Interviewer: The starting design is a 68-residue minibinder against a PqqD family protein from Gammaproteobacteria.

Target sequence: MDKTQYFYRTAIFTRKDNQVSLVDIEKPDDTTPMEDWMAIVVSLADGRHTVNELIAYMGSQYRSAPQELEDTLHSVLERLQEGKIVQLSEQAVELPYYLAEPIESLDIEKAKKLIKEDGYIHH

Starting binder: NFLEEYEIFREALEILKKERIDGKDRKLYFEKVKEILKNKGVKKNSKRYKFIIDMFKFQYFFEYEKLN

Computed backbone of the complex, before any changes:
Amino acid sequence: MDKTQYFYRTAIFTRKDNQVSLVDIEKPDDTTPMEDWMAIVVSLADGRHTVNELIAYMGSQYRSAPQELEDTLHSVLERLQEGKIVQLSEQAVELPYYLAEPIESLDIEKAKKLIKEDGYIHH
Amino acid sequence: NFLEEYEIFREALEILKKERIDGKDRKLYFEKVKEILKNKGVKKNSKRYKFIIDMFKFQYFFEYEKLN
């Protein structure tokens, strides 16, 4: 994985009561709550951070970063990319409205309209 | 599908908590994880298995090796 690439989310998320979850805007009751480490990955996936910056942030959480951390992170990011939860880009990315902030911060009707116009599909 | 794999991960994590496997013994922790995945029908050497194991590596790092 090219660590100088930016990573950005391609899945809609919620942040309610400090719980980050993945959600389909058309099925708001069907959420996937995220453990804290995944919540960090999703939160930093704003299109303005590189994979190197994610590794550095995760490593800073430890007095001495585990040697496996980078390889494990690459593996998780590859699977998230296969699952259409994140994508990689050589350039910083400006996220669509409905991906830029958690669903609670959105005008839901505006978000649904833009989703339809863009052809975004929940995976 | 990622969501199905993530739900399996969360179910396995809840089983670890119910059985009071707390990560003091890393080898035991991962032996138990592998046993749970086998019991749930996740095939060893599958992409699903590897992804769930990698999620448990992050969970372990975050819960037991992170600075408070």
């Amino acid at each position: 994985m090219d660590k100088t690439q930016y990573f950005y989310r391609t899945a809609i998320f919620t942040r309610k009561d400090n719980q980050v979850s993945l959600v389909d805007i058309e099925k708001p009751d069907d959420t996937t709550p995220m453990e804290d480490w995944m919540a960090i990955v999703v939160s930093l996936a704003d299109g303005r951070h590189t994979v190197n910056e994610l590794i550095a942030y995760m490593g800073s959480q430890y007095r001495s970063a585990p040697q496996e951390l980078e390889d494990t992170l690459h593996s998780v990011l590859e699977r998230l990319q296969e699952g259409k939860i994140v994508q990689l880009s050589e350039q910083a990315v400006e996220l669509p409205y409905y991906l830029a902030e958690p669903i609670e911060s959105l005008d839901i009707e505006k978000a649904k309209k833009l989703i339809k116009e863009d052809g975004y599909i929940h995976h | 599908n990622f969501l199905e794999e993530y739900e399996i991960f969360r179910e396995a994590l809840e089983i670890l908590k119910k059985e009071r496997i707390d990560g003091k013994d890393r080898k035991l922790y991962f032996e138990k994880v592998k046993e749970i995945l086998k019991n749930k029908g996740v095939k060893k050497n599958s992409k699903r298995y590897k992804f769930i194991i990698d999620m448990f590596k992050f969970q372990y790092f975050f819960e037991y090796e992170k600075l408070n």

How does it sit?

Designer: Mainly on its first and third helices. Binder F2 rests against target M38, L80 and I85, while binder F9, M55, F58, Q59 and F62 surround target W37. The binder's tail follows the target's Q61 to R63 loop. All structures and binding effects here are computed predictions, not experimental results.

Interviewer: What does F2Y do?

Designer: It is predicted to impair binding severely. The ring keeps target I85 but loses M38 and L80, and contacts further along the binder's first helix drop away. The added hydroxyl probably suits this greasy patch poorly.

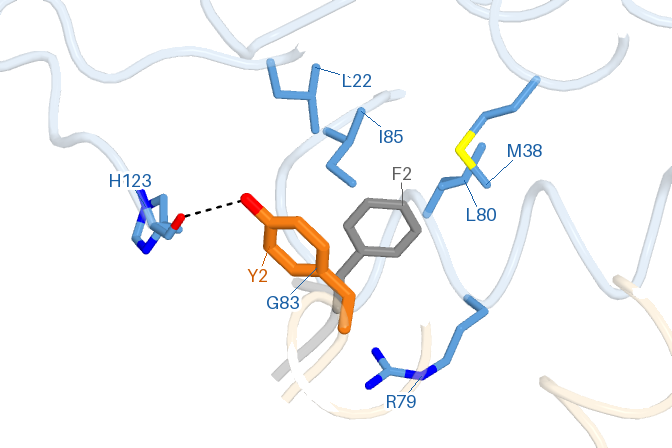
F2Y near target M38, L80 and I85, with the old side chain gray, the new one orange and target residues blue. Dashes in these pictures mark polar contacts in a single prediction; the text counts only contacts that most of the models share.

Interviewer: And L67P, in the tail?

Designer: Predicted binding is about unchanged. Proline still touches target Q61 and Y62, but gives up R63 and the backbone hydrogen bond to Q61. Those contacts seem dispensable here.

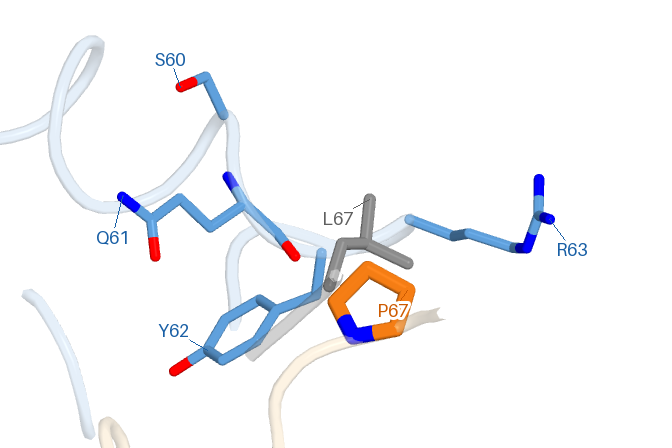
L67P beside target Q61, Y62 and R63.

Interviewer: What about R10V, in the first helix?

Designer: It scores level with the start. Arginine lies against target P33, whereas valine finds no lasting partner, which suggests that contact contributes little.

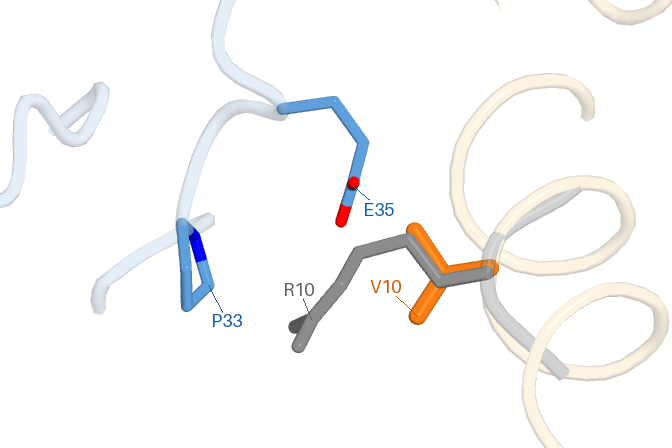
R10V with target P33 and E35.

Interviewer: How does K66N fare?

Designer: It is expected neither to help nor to hurt. The tail lysine leans on target Y62, while the shorter asparagine only grazes Q61 and Y62, apparently at little cost.

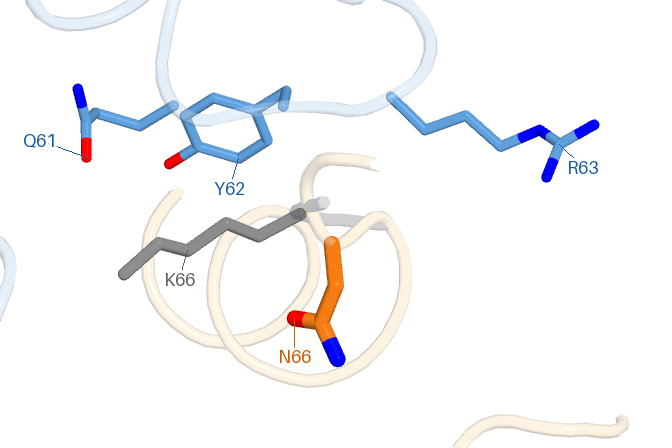
K66N alongside target Q61, Y62 and R63.

Interviewer: And Q59N with E63K, in the third helix?

Designer: The pair is expected to reduce affinity. Binder K63 turns a like-charge encounter with target E35 into a salt bridge, but the shorter N59 loses its hydrogen bond and packing with E35, keeping only target W37. Glutamine's reach may matter more than the new charge pair, though the effects aren't separated.

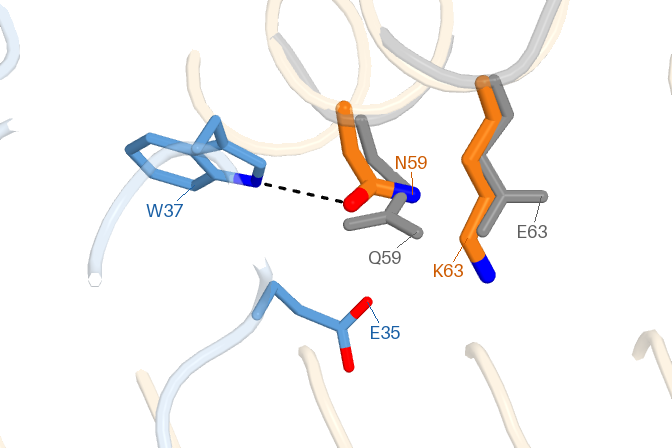
Q59N and E63K near target E35 and W37.

Interviewer: What happens with D54N and L67H?

Designer: Predicted binding is weaker. Like the aspartate, binder N54 touches target T72 and hydrogen-bonds to S75, and H67 adds hydrogen bonds to the target backbone at S60 and Y62. Those contacts don't explain the decline. Removing the negative charge might contribute, as might binder F61 leaving target L69.

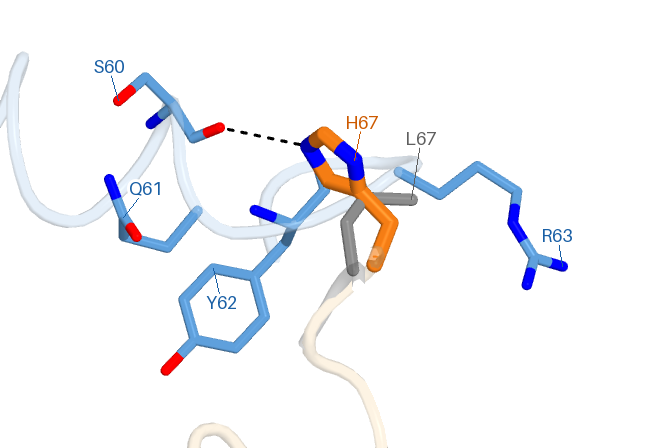
L67H with target S60, Q61, Y62 and R63.

Interviewer: What does R10F give?

Designer: A design that scores far below the start. Phenylalanine lies against target E35 instead of P33. Since valine is tolerated, losing arginine is an unlikely cause. A bulky, nonpolar ring beside a carboxylate may be the trouble.

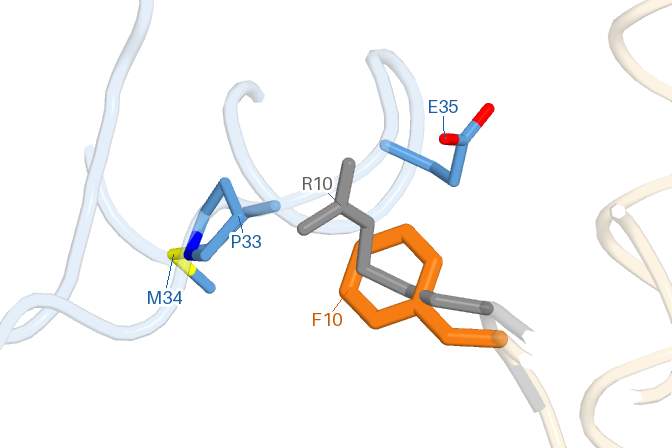
R10F beside target P33, M34 and E35.

Interviewer: And L3F together with F61N?

Designer: Expected affinity hardly moves. Binder F3 keeps target T32 and adds L22 and I85. In the third helix, N61 loses target L69 and the backbone hydrogen bond to Y62. A gain at one end could be offsetting a loss at the other.

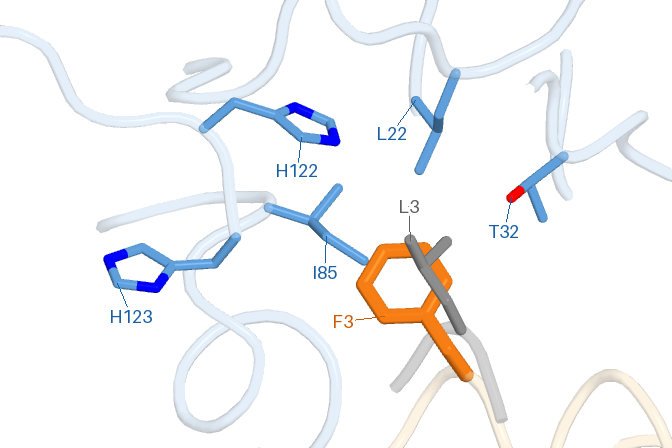
L3F near target L22, T32 and I85.

Interviewer: How about F2W with F62M?

Designer: It scores about the same as the start. Binder W2 keeps target L80 and I85, trading M38 for L22 and G83. Binder M62 keeps target W37 and I40, trading D36 for Y62. Both remain hydrophobic, which may be why the pair is tolerated.

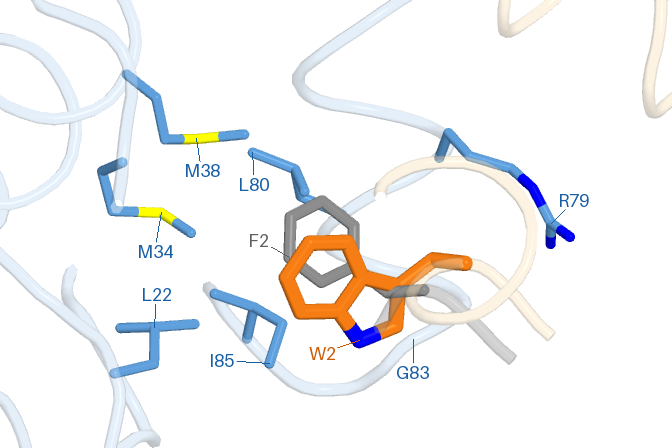
F2W among target L22, M38, L80, G83 and I85.

Interviewer: What of F51L and D54E, in the third helix?

Designer: Together they are expected to hurt badly, so the start remains the incumbent. Binder L51 keeps target R79 but loses V76, and E54 keeps its hydrogen bond to target S75 but leaves T72. Binder K57 and F61 also lose packing, suggesting a poorer fit along this target helix.

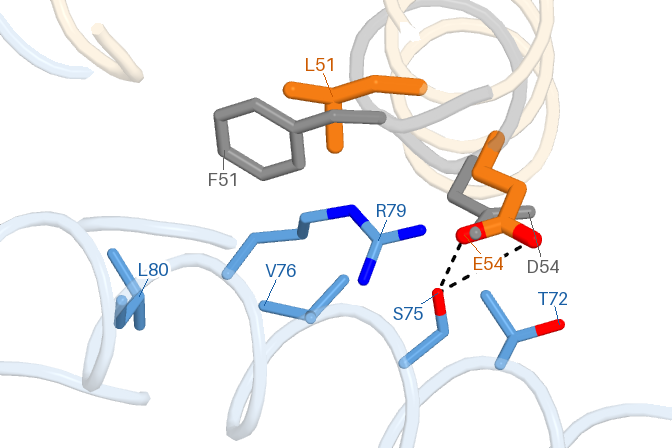
F51L and D54E with target T72, S75, V76 and R79.

Interviewer: And F58L with L67K?

Designer: This design is predicted to improve binding and becomes the incumbent. In the third helix, L58 keeps target W37, T72, L73 and V76, releasing L69. Binder K67 stops packing against target Q61 but retains their backbone hydrogen bond. Binder K47 gains a salt bridge to target E82, and binder E65 a backbone hydrogen bond to target R63. The smaller leucine may let the binder settle differently, but neither mutation can take sole credit.

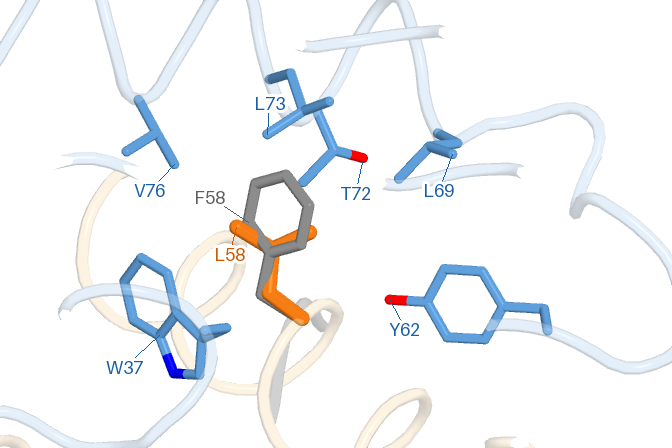
F58L among target W37, L69, T72, L73 and V76.

Interviewer: On that background, what do Y6F and F51I do?

Designer: They score below the incumbent. Without its hydroxyl, binder F6 loses the hydrogen bond to target E35's backbone, though it adds contact with W37. Binder Q59 also loses its hydrogen bond to E35. Binder I51 still touches target V76 and R79, but a branched side chain may fit less well than a flat ring. Either mutation could be responsible.

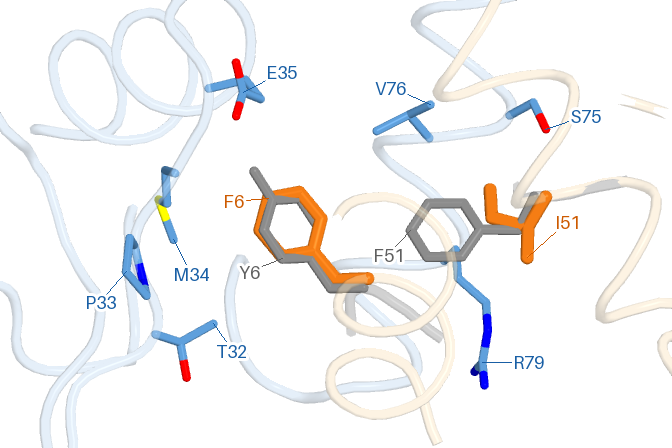
Y6F and F51I with target T32, M34, E35, V76 and R79.

Interviewer: What about L3H with F62W?

Designer: The pair is expected to enhance affinity, and both are carried forward. Where leucine simply touches target T32, binder H3 hydrogen-bonds to it and to the backbone of target H123, and rests on L22. Binder W62 keeps target D36, W37 and I40 while reaching M58 and Q61. The polar bonds, the broader ring or both may account for the gain.

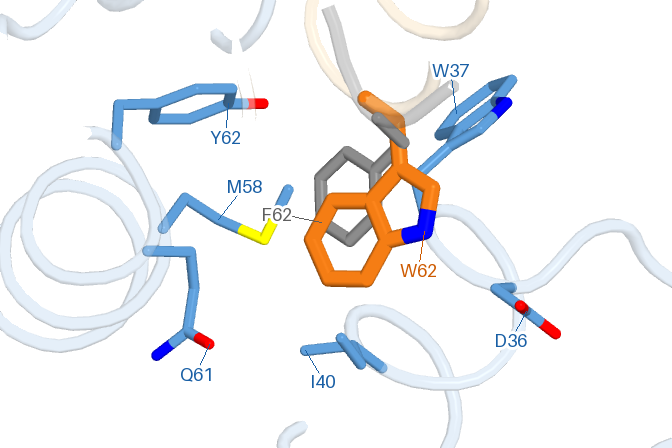
F62W near target D36, W37, I40, M58 and Q61.

Interviewer: And F9L with L58M?

Designer: Predicted binding stays much the same. In the first helix, L9 gives up the ring's contacts with target E35 and W37. Methionine at binder position 58 trades target V76 for L69, keeping W37, T72 and L73. That hydrophobic site seems to accept different shapes.

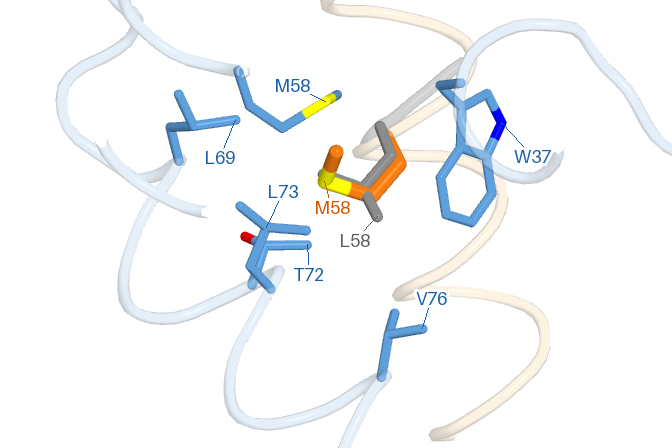
Binder L58M among target W37, L69, T72, L73 and V76.

Interviewer: How does K66P do?

Designer: It scores above the incumbent and replaces it. Lysine lies against target Q61 and Y62, whereas proline sits against R63 and makes a backbone hydrogen bond with it. Binder W62 gains hydrogen bonds to target D36 and Y62, although binder K67 loses its own to S60 and Q61. Asparagine here makes little difference in the starting design, so proline's rigidity may be what positions the tail.

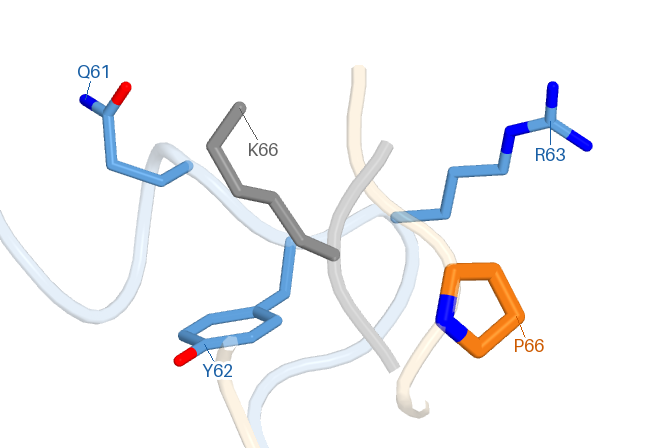
K66P beside target Q61, Y62 and R63.

Interviewer: What does Y6S do?

Designer: It leaves expected affinity about level, and the incumbent stays. Tyrosine touches target T32, M34 and M38 and hydrogen-bonds to E35's backbone, while serine merely brushes T32 and P33. The contacts don't explain why that costs so little. It hints that F51I is the costlier partner of Y6F, though the backgrounds differ.

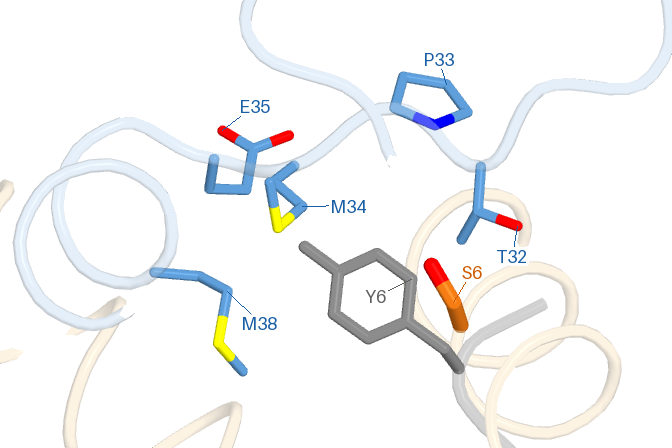
Y6S with target T32, P33, M34, E35 and M38.

Interviewer: Which design is best overall?

Designer: The one carrying L3H, F58L, F62W, K66P and L67K. Its predicted binding is far stronger than the start's, and its interface is modelled with confidence.

Final binder: NFHEEYEIFREALEILKKERIDGKDRKLYFEKVKEILKNKGVKKNSKRYKFIIDMFKLQYFWEYEPKN

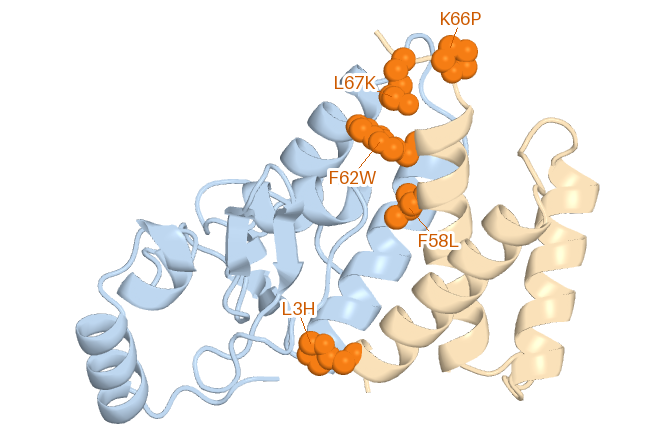
The final complex, with the target pale blue, the binder pale orange and side chains that differ from the start as orange spheres.

Interviewer: So what does this target want from a binder?

Designer: The predictions favor hydrophobic cover around target W37, with binder L58 and a broad ring at 62, and polar support from Q59 reaching target E35. They favor binder F2 against target L80 and I85, a hydrogen-bonding H3 near target T32, and binder F51 and D54 along the target's T72 to R79 helix. In the tail, they favor proline at 66, followed by lysine. Of these preferences, only those at 2 and 66 rest on single mutations, and the rest come from pairs.

The predictions argue against tyrosine at binder position 2 and phenylalanine at 10. Less certainly, they discourage shortening Q59, replacing D54 or swapping the F51 ring for an aliphatic side chain.